User: The target is a bacterial GrpB family protein.

Target sequence: MAIAGKWFYGSIEHVGSTAVPGMVAKPVIDVMFGVKSLSESKPAIDILVGSGYKYWPYKTEVMHWFCKPSDTYRTHHLHLVPYESPLWQERIKFRQLLRSNNEIATEYATLKRELASAYKEDREAYTEKKWPFIQQAMQSKQC

Starting minibinder: QLSEAELRRLFRDTFFDSDYGYEEATPAESESLQARGRAARHELLRLFADRFGEEAVAFLRIQ

Backbone model:
């Protein structure tokens, strides 16, 4: 049977800060799993849930998102993302940038330490204030 | 109620939850995270290969 082959395409990637050796990070493994399309990959959701993942239907136009072992204690996040979509490309580009550019990686680590100190109990503010750096780093590198 | 732009930003930041860092990894902890990343990817590949056969996942790359 080639049904699973119709769903998946490209690669399975370790992404996020834990994919960058030496980077300061929350110890959560982010995996990005390539699919041909979100609609055709929907049957994979039931299989993943059956294997211990928790599915969260956030912004299903861009990804299928899962965590495990639970939404209150997360060791892994799993993202089904169309291979080479804009979201896919952004995640890969940022990981490769941090892996290959020590100056940018050091600036990002410094920013994260400062934000974690300033917003220790405000995850949304921490996350929101990282985003301009990510956008600018990605833009300047690729411009 | 959150706007579309705010929901999109929240999704992206949840996508990189490992980037919300209170913790610095020692070199040994960093090596463990790389190994855990490889293990998680192989476990997912195995899950679908066991259910649908090796051919169904043969062209997937583990990066």
């Amino acid at each position: 049977m080639a049904i699973a082959g119709k769903w998946f395409y490209g690669s399975i990637e370790h992404v996020g800060s834990t994919a960058v050796p030496g980077m300061v990070a929350k110890p959560v493994i982010d995996v990005m799993f390539g699919v041909k399309s979100l609609s055709e990959s929907k049957p994979a959701i039931d299989i993943l849930v059956g294997s211990g993942y928790k599915y969260w239907p956030y912004k299903t136009e861009v990804m299928h998102w899962f965590c495990k072992p639970s939404d209150t204690y997360r060791t892994h996040h799993l993202h089904l993302v169309p291979y080479e979509s804009p979201l896919w490309q952004e995640r890969i580009k940022f990981r490769q940038l941090l892996r290959s550019n020590n100056e940018i990686a050091t600036e990002y680590a410094t920013l994260k330490r400062e934000l974690a100190s300033a917003y220790k109990e405000d995850r949304e503010a921490y996350t929101e204030k990282k985003w301009p750096f990510i956008q600018q780093a990605m833009q300047s590198k690729q411009c | 109620q959150l706007s579309e732009a705010e929901l999109r930003r929240l999704f992206r930041d949840t996508f990189f939850d490992s980037d919300y860092g209170y913790e610095e990894a020692t070199p040994a902890e960093s090596e463990s995270l790389q190994a855990r990343g490889r293990a998680a990817r192989h476990e997912l590949l195995r899950l679908f290969a066991d259910r649908f056969g090796e051919e169904a996942v043969a062209f997937l790359r583990i990066q």

All structures and binding effects here are model predictions, not experimental findings.

The first candidate carries E4D, D13N and F59Y. Binder Glu4 has no steady contact, Asp13 grazes target Arg123, and Phe59 rests on target Tyr9. Is recognition predicted to improve?

Advisor: No, predicted recognition worsens, so the start remains the working design. Tyr59 keeps target Tyr9 and adds a backbone hydrogen bond to Gly10. Binder Ser18, however, loses backbone links to the target, which may contribute.

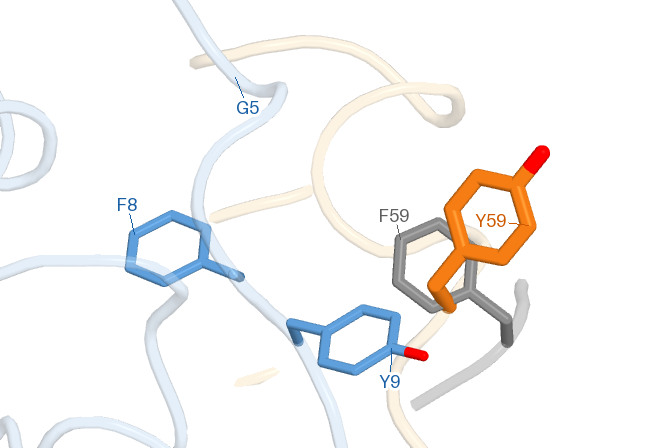
F59Y near target Gly5, Phe8 and Tyr9, with the old side chain gray, the new one orange and target residues blue. Only one of the repeated predictions is pictured each time, with dashes for its possible hydrogen bonds; the discussion ignores those that don't recur across predictions.

User: Give me a call on L7Y with F59K: keep, cut or indifferent? Binder Leu7 has no steady partner, and Phe59 meets target Tyr9.

Advisor: Indifferent; predicted binding is flat, so neither is adopted. Tyr7 reaches target Pro86, while Lys59 only brushes Gly10. An aromatic ring at 59 seems dispensable.

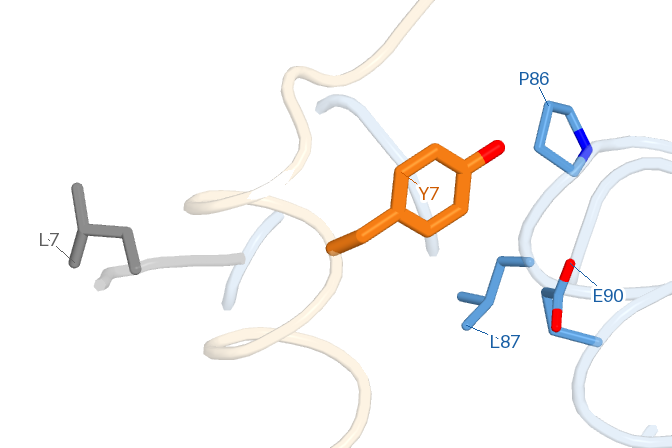
L7Y near target Pro86, Leu87 and Glu90, with the old binder overlaid on the new pose.

User: Sort R41I, F52Y and Q63N together: stronger, weaker or no change? Binder Arg41 lies across target Ile12, Glu13, His14 and Val31, and Phe52 against Ala4, Trp7 and Ile47. Gln63 touches target Glu13 and pairs backbones with Ile12.

Advisor: Stronger, by prediction, and this becomes the working design. Ile41 and Tyr52 keep the same partners, while Asn63 adds hydrogen bonds to target Glu13 and the His14 backbone. Better strand pairing and a nonpolar residue against target Ile12 and Val31 could both help.

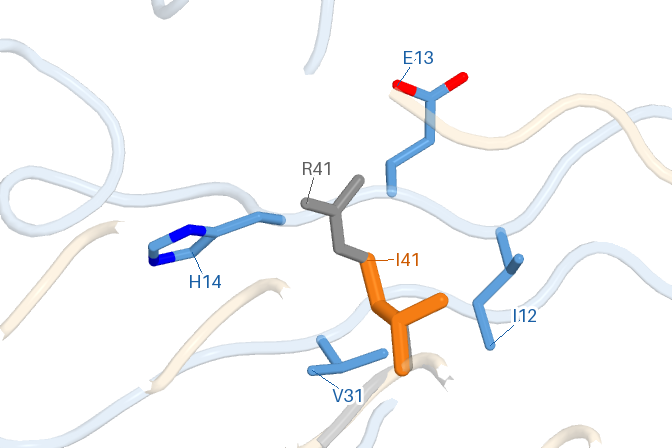
R41I beside target Ile12, Glu13, His14 and Val31.

User: Do Y20F and L60K make a better binder in the model? Binder Tyr20 touches target Arg123 and Tyr126, while Leu60 covers Phe8 through Ser11 and Phe33.

Advisor: No, a worse one is predicted. Phe20 keeps its neighbors and adds others, but Lys60 retains only target Gly10. Withdrawing a hydrophobic side chain from the target's aromatic patch is the likelier cost.

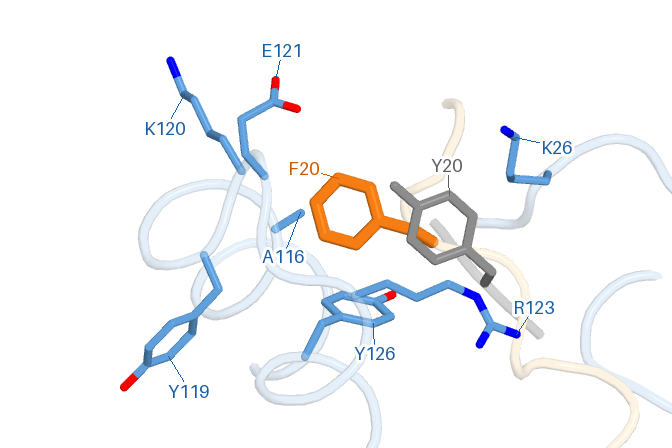
Y20F near target Lys26, Lys120, Arg123 and Tyr126.

User: I'm curious whether G21A, E23R and Q34L hold the target more firmly. Binder Gly21 hydrogen-bonds to target Tyr126, Glu23 pairs backbones with Ala25 and touches Pro27, and Gln34 skims Thr18 and its surroundings.

Advisor: No, about as firmly in the prediction, so the working design stands. Ala21 and Arg23 make only glancing contacts, while Leu34 settles against target Ala19 and Pro21. The new packing may offset the lost bonds.

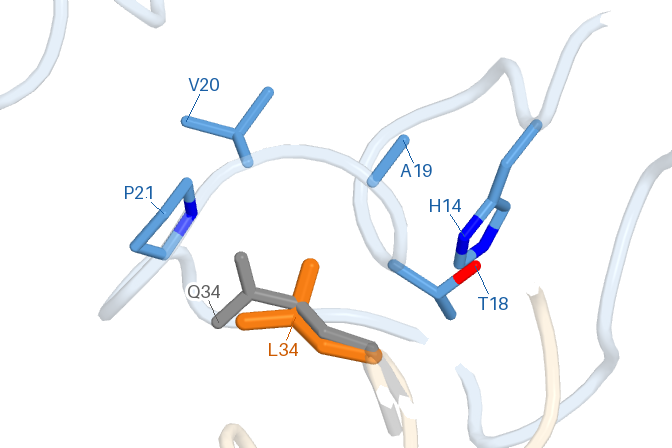
Q34L near target Thr18, Ala19 and Pro21.

User: Do S30L, Y52Q and N63K improve recognition? Binder Ser30 bonds to the backbone of target Gly22, Tyr52 contacts Ala4, Trp7 and Ile47, and Asn63 bonds along Ile12 to His14.

Advisor: No, modelled recognition worsens and the pose shifts. Leu30 just grazes target Met23, and Gln52 and Lys63 have no steady partners. Losing several anchors together probably explains it.

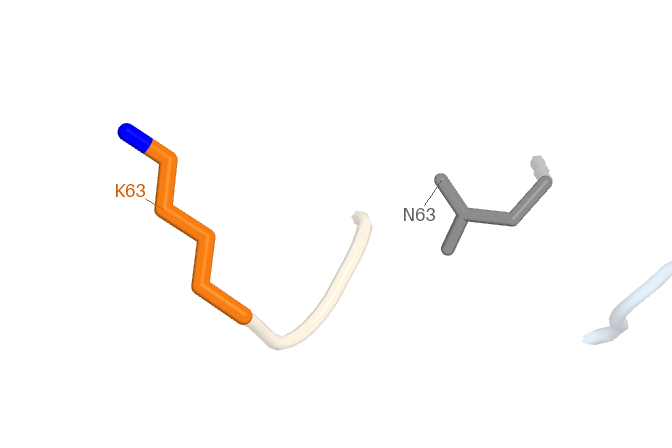
N63K, with the old binder overlaid on the new pose and no target residue close enough to draw.

User: Keep, cut or indifferent on F15I, E43S and L44K? Binder Phe15 brushes target Arg91, Glu43 forms a salt bridge with Lys68, and Leu44 sits among Ile12, Val31, Tyr53 and Leu78.

Advisor: Cut; predicted binding worsens. Ile15 meets target Thr127, and Ser43 loses the bridge. Lys44 hydrogen-bonds to target Ser51 but brings a charge among Phe33, Tyr53 and Leu78, which is probably unfavorable.

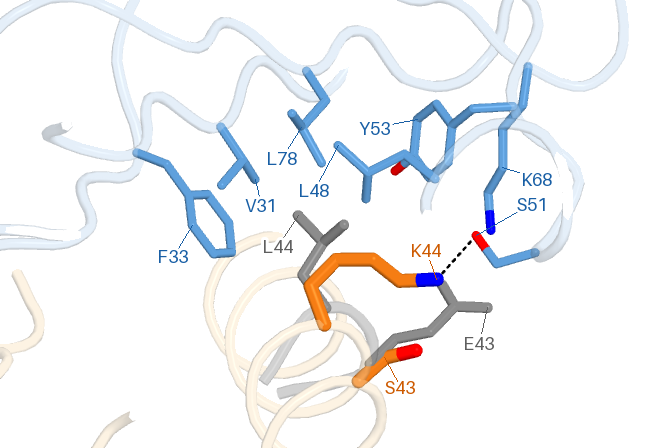
L44K and E43S near target Phe33, Ser51, Tyr53, Lys68 and Leu78.

User: Which bin for L7T with L60I: stronger, weaker or unchanged? Binder Leu7 now touches target Pro86, and Leu60 covers Phe8 through Ser11 and Phe33.

Advisor: A stronger predicted binder, and both substitutions enter the working design. Thr7 adds target Glu90. Ile60 trades target Gly10 for Ile12 while keeping the aromatic residues, so its branched shape may suit this hydrophobic patch better.

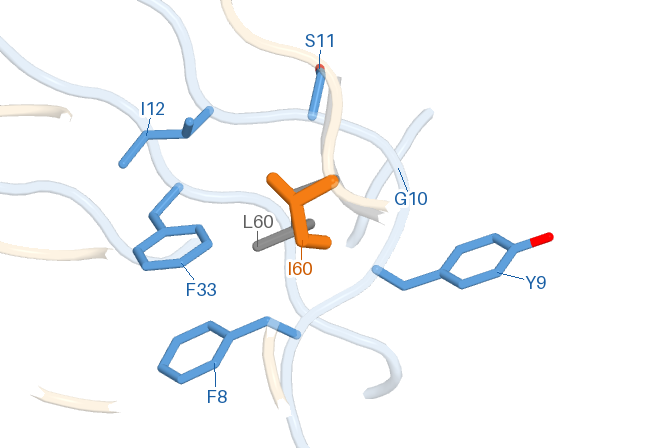
L60I against target Phe8, Tyr9, Ser11, Ile12 and Phe33.

User: Do T7L, E23Y and I41M make it a better binder? Binder Thr7 meets target Pro86 and Glu90, Glu23 meets Ala25 and Pro27, and Ile41 spans Ile12 to His14 and Val31.

Advisor: No, it's predicted to be no different, and none is retained. Leu7 loses target Glu90, while Tyr23 and Met41 preserve their positions' contacts. Tolerating leucine at 7 again hints that Ile60 drove the previous gain, though neither is tested alone.

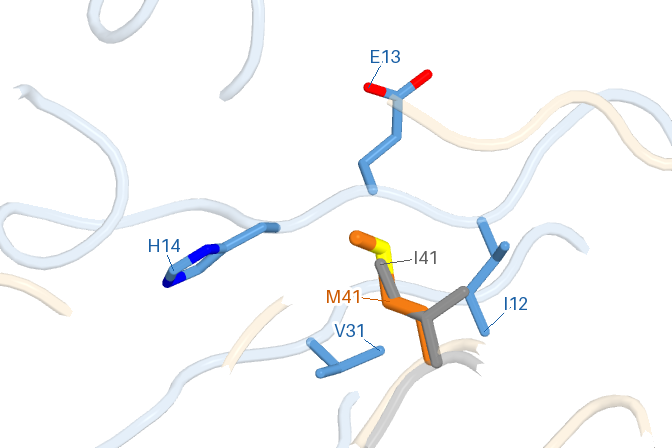
I41M beside target Ile12, Glu13, His14 and Val31.

User: Would E23K with L44F bind more firmly? Binder Glu23 still meets target Ala25 and Pro27, and Leu44 contacts Ile12, Tyr53 and Leu78.

Advisor: No, less firmly in the model. Lys23 keeps the backbone bond but leaves target Pro27, and Phe44 adds Val31. The ring may be too bulky, although the contacts don't clearly explain the decline.

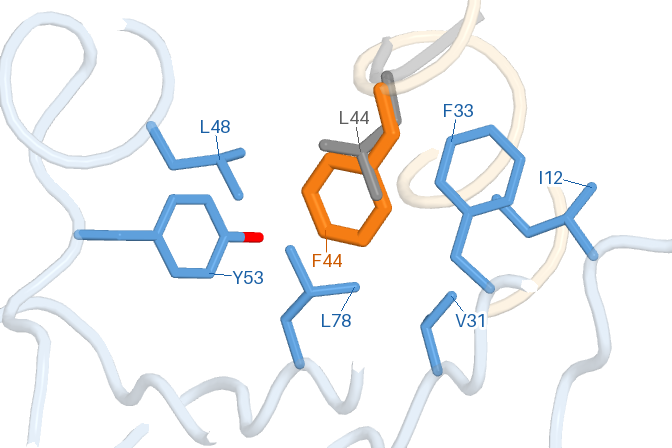
L44F among target Ile12, Val31, Tyr53 and Leu78.

User: Do I60T and N63Q confer improved recognition? Binder Ile60 covers target Phe8, Tyr9, Ser11, Ile12 and Phe33, and Asn63 bonds along Ile12 to His14.

Advisor: No, computed recognition worsens. Thr60 loses the target's aromatic rings, and Gln63 touches Glu13 without any hydrogen bonds. Threonine branches like isoleucine but is smaller and polar, so branching alone seems insufficient.

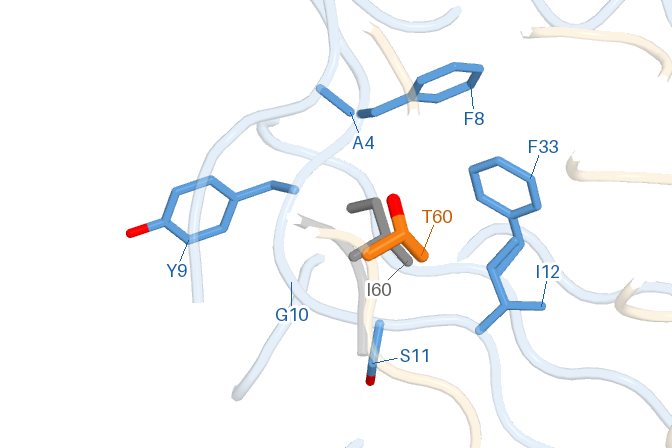
I60T near target Phe8, Tyr9, Ser11, Ile12 and Phe33.

User: What's your call on S18L with F48K? Binder Ser18 lightly touches target Asp30, and Phe48 nestles among Trp7, Phe8, Ala44, Ile47 and Leu48.

Advisor: Cut; predicted binding worsens sharply. Leu18 gains target Val15, Gly16 and Arg91, but Lys48 keeps only Phe8 and bonds to the Ala4 backbone. Replacing a ring with a charge in this hydrophobic pocket is the likely problem.

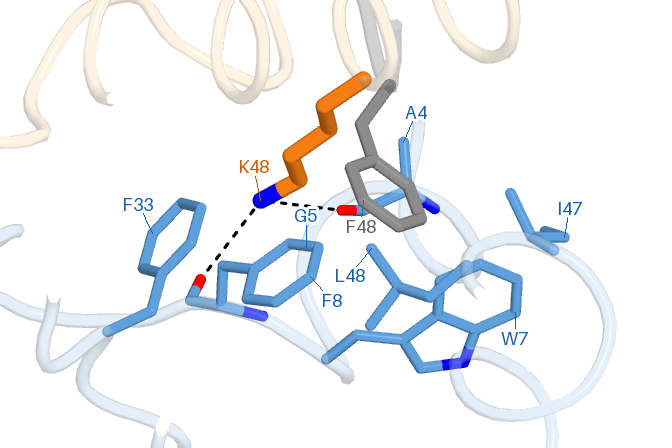
F48K near target Ala4, Trp7, Phe8, Ile47 and Leu48.

User: Stronger, weaker or no change for E23R with I41V? Binder Glu23 meets target Ala25 and Pro27, and Ile41 spans Ile12 to His14 and Val31.

Advisor: Weaker, the model predicts. Arg23 loses the backbone bond to target Ala25, and Val41 no longer reaches Glu13 or His14. Since Arg23 appeared earlier in a neutral candidate, valine's shorter reach is the likelier cause.

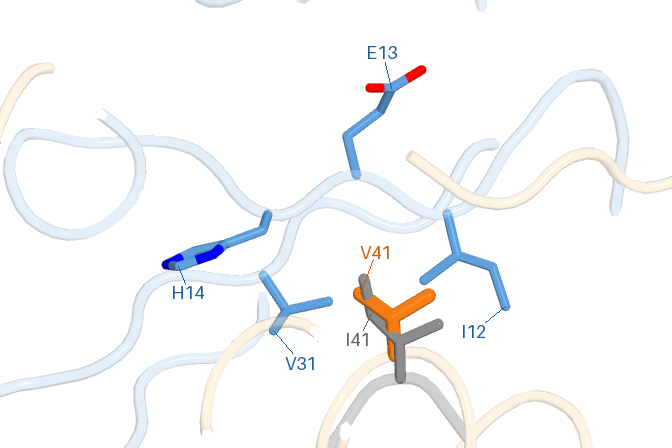
I41V near target Ile12, Glu13, His14 and Val31.

User: Do Q34R and R61K make a better binder? Binder Gln34 bonds to the backbone of target Thr18. Arg61 pairs backbones with target Gly10 and Ile12, touches Ser11 and hydrogen-bonds to Tyr83.

Advisor: No, predicted binding is no different, so both are left out. Arg34 moves to target Ala19 and Pro21, and Lys61 loses only the Tyr83 bond. At 61, backbone pairing probably matters more than the side chain's tip.

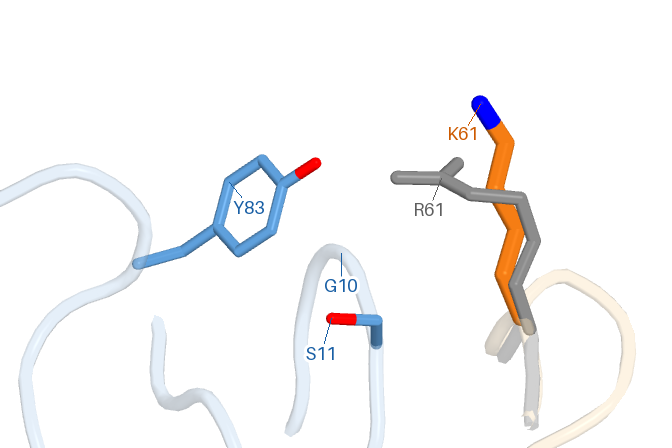
R61K beside target Gly10, Ser11 and Tyr83.

User: I'd like your view on whether D17P with Y20E holds the target more firmly. Binder Asp17 grazes target Arg123, and Tyr20 leans on that same residue.

Advisor: Yes, more firmly by prediction, making this the working design. Pro17 rests on target His77, and binder Ser18 and Gly21 gain hydrogen bonds to target Asp30 and Lys112. Proline may steady the loop. Glu20 only skims target Arg123, Tyr126 and Lys130, but its charge may suit those basic surroundings.

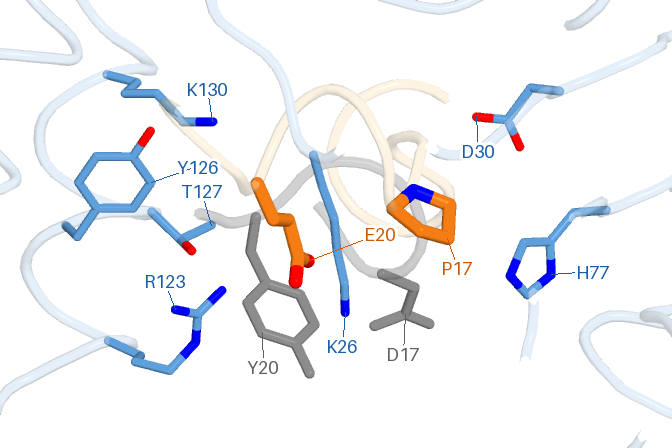
Y20E and D17P near target His77, Arg123, Tyr126 and Lys130.

User: Does recognition improve with R8Y, Y22K and L45V? Binder Arg8 forms a salt bridge with target Glu90 and touches Trp131 and Met138, close to the like charge of Lys93. Tyr22 contacts target Ala116 and Tyr126, and Leu45 contacts Ile12 and Phe33.

Advisor: No, predicted recognition is far worse. Tyr8 touches target Glu128 and Trp131 without the bridge, Lys22 loses Tyr126, and Val45 scarcely reaches Ile12. Binder Phe11 also leaves target Glu90, Phe94 and Met138, suggesting that the first helix sits less well.

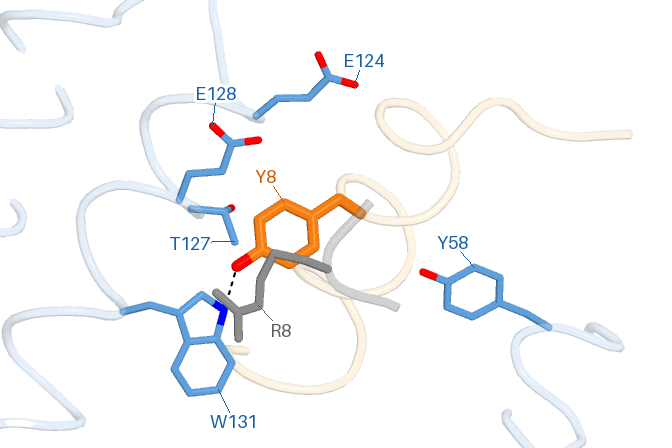
R8Y near target Tyr58, Glu128 and Trp131, with the old binder overlaid on the new pose.

User: Keep, cut or indifferent on D19S, A40N and F48L? Binder Asp19 hydrogen-bonds to target Ser17 and Lys130, Ala40 brushes Ile29, Val31 and His76, and Phe48 fills the pocket by Trp7, Phe8 and Ile47.

Advisor: Cut; modelled binding falls steeply and the pose moves. Ser19 loses its bonds, Asn40 gains one to target Tyr53, and Leu48 reaches only Trp7 and Phe33. Leucine may underfill the pocket, though the loop substitution could share the blame.

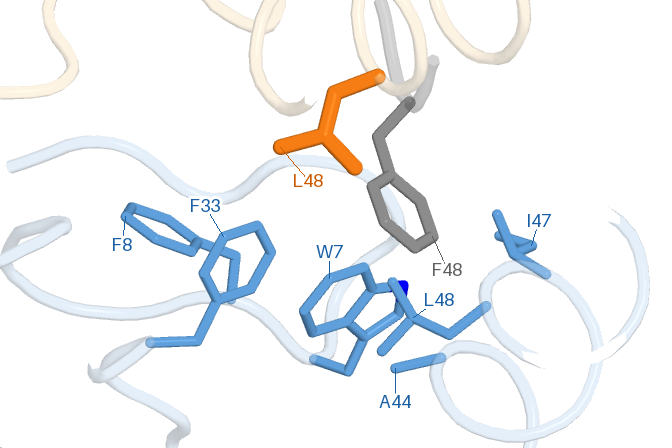
F48L near target Trp7, Phe8, Phe33, Ala44, Ile47 and Leu48.

User: Which bin for F16L, L47W and F59W? Binder Phe16 lies among target Val15, Gly16, Asp30, His79 and Arg91. Leu47 contacts target Ile47 and Ser51, and Phe59 skims Gly10.

Advisor: A much weaker predicted binder. Both tryptophans add contacts, but Leu16 moves to target Trp131 and Ile134, and binder Pro17 leaves target His77. This suggests that the Phe16 ring positions the loop.

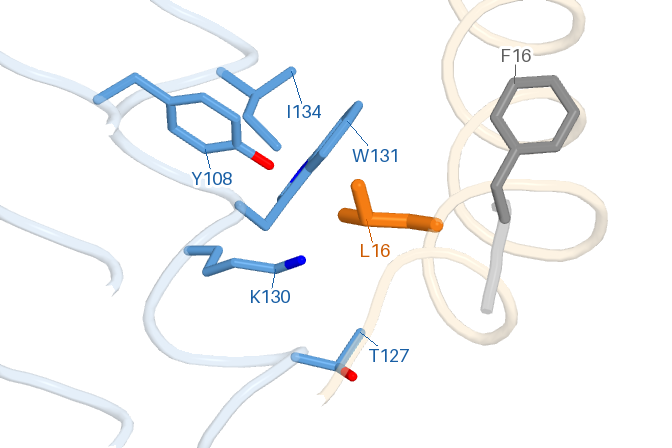
F16L near target Trp131 and Ile134, with the old binder overlaid on the new pose.

User: Do L10K, E20R and I60F make a better binder? Binder Leu10 touches target Val62 and Leu87, Glu20 sits near Arg123 and Lys130, and Ile60 covers the patch around Phe8 and Phe33.

Advisor: No, a far worse one is predicted, with a shifted pose. Phe60 keeps its patch, but Lys10 abandons its hydrophobic partners, Arg20 only grazes target Lys26, and binder Thr7 loses target Pro86 and Glu90. The new positive charges seem the likelier cause.

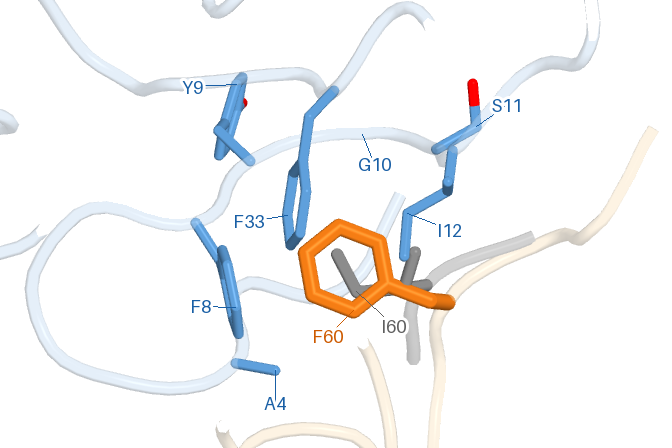
I60F against target Phe8, Tyr9, Ile12 and Phe33.

User: Which design comes out best, and what does this target want?

Advisor: The best carries L7T, D17P, Y20E, R41I, F52Y, L60I and Q63N. It is predicted to bind far better than the start, with a confidently modelled interface.

Final sequence: QLSEAETRRLFRDTFFPSDEGYEEATPAESESLQARGRAAIHELLRLFADRYGEEAVAFIRIN

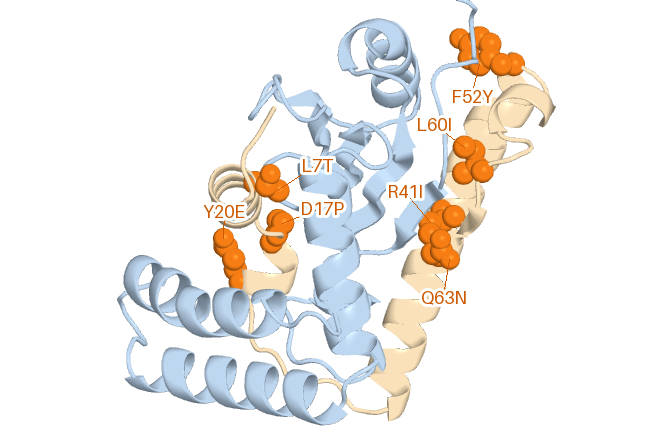
The final complex, with the target pale blue, the binder pale orange and side chains that differ from the start as orange spheres.

Every candidate combines substitutions, so individual preferences are inferences. The predictions favor well-fitted hydrophobic side chains on the binder's second helix and the loop after it: phenylalanine at 48 and tyrosine at 52 by target Trp7 and Ile47, leucine at 44 and 45, isoleucine or methionine at 41, and isoleucine at 60 against target Phe8 and Phe33. Beyond these, they favor backbone pairing with the target's Gly10 to His14 stretch, through arginine or lysine at 61 and asparagine at 63.

On the first helix, they favor binder Arg8 opposite target Glu90, with Leu10 and Phe11 on nonpolar surfaces. In the central loop, they favor binder Phe16 and Pro17, hydrogen bonding from Ser18 and Asp19, and an acidic residue at 20 near target Arg123 and Lys130. Binder positions 7 and 34 appear tolerant.

The predictions argue against lysine at binder positions 10, 44, 48 or 60, smaller side chains at 16, 45, 48 or 60, valine at 41, and substitutions that break the terminal strand pairing.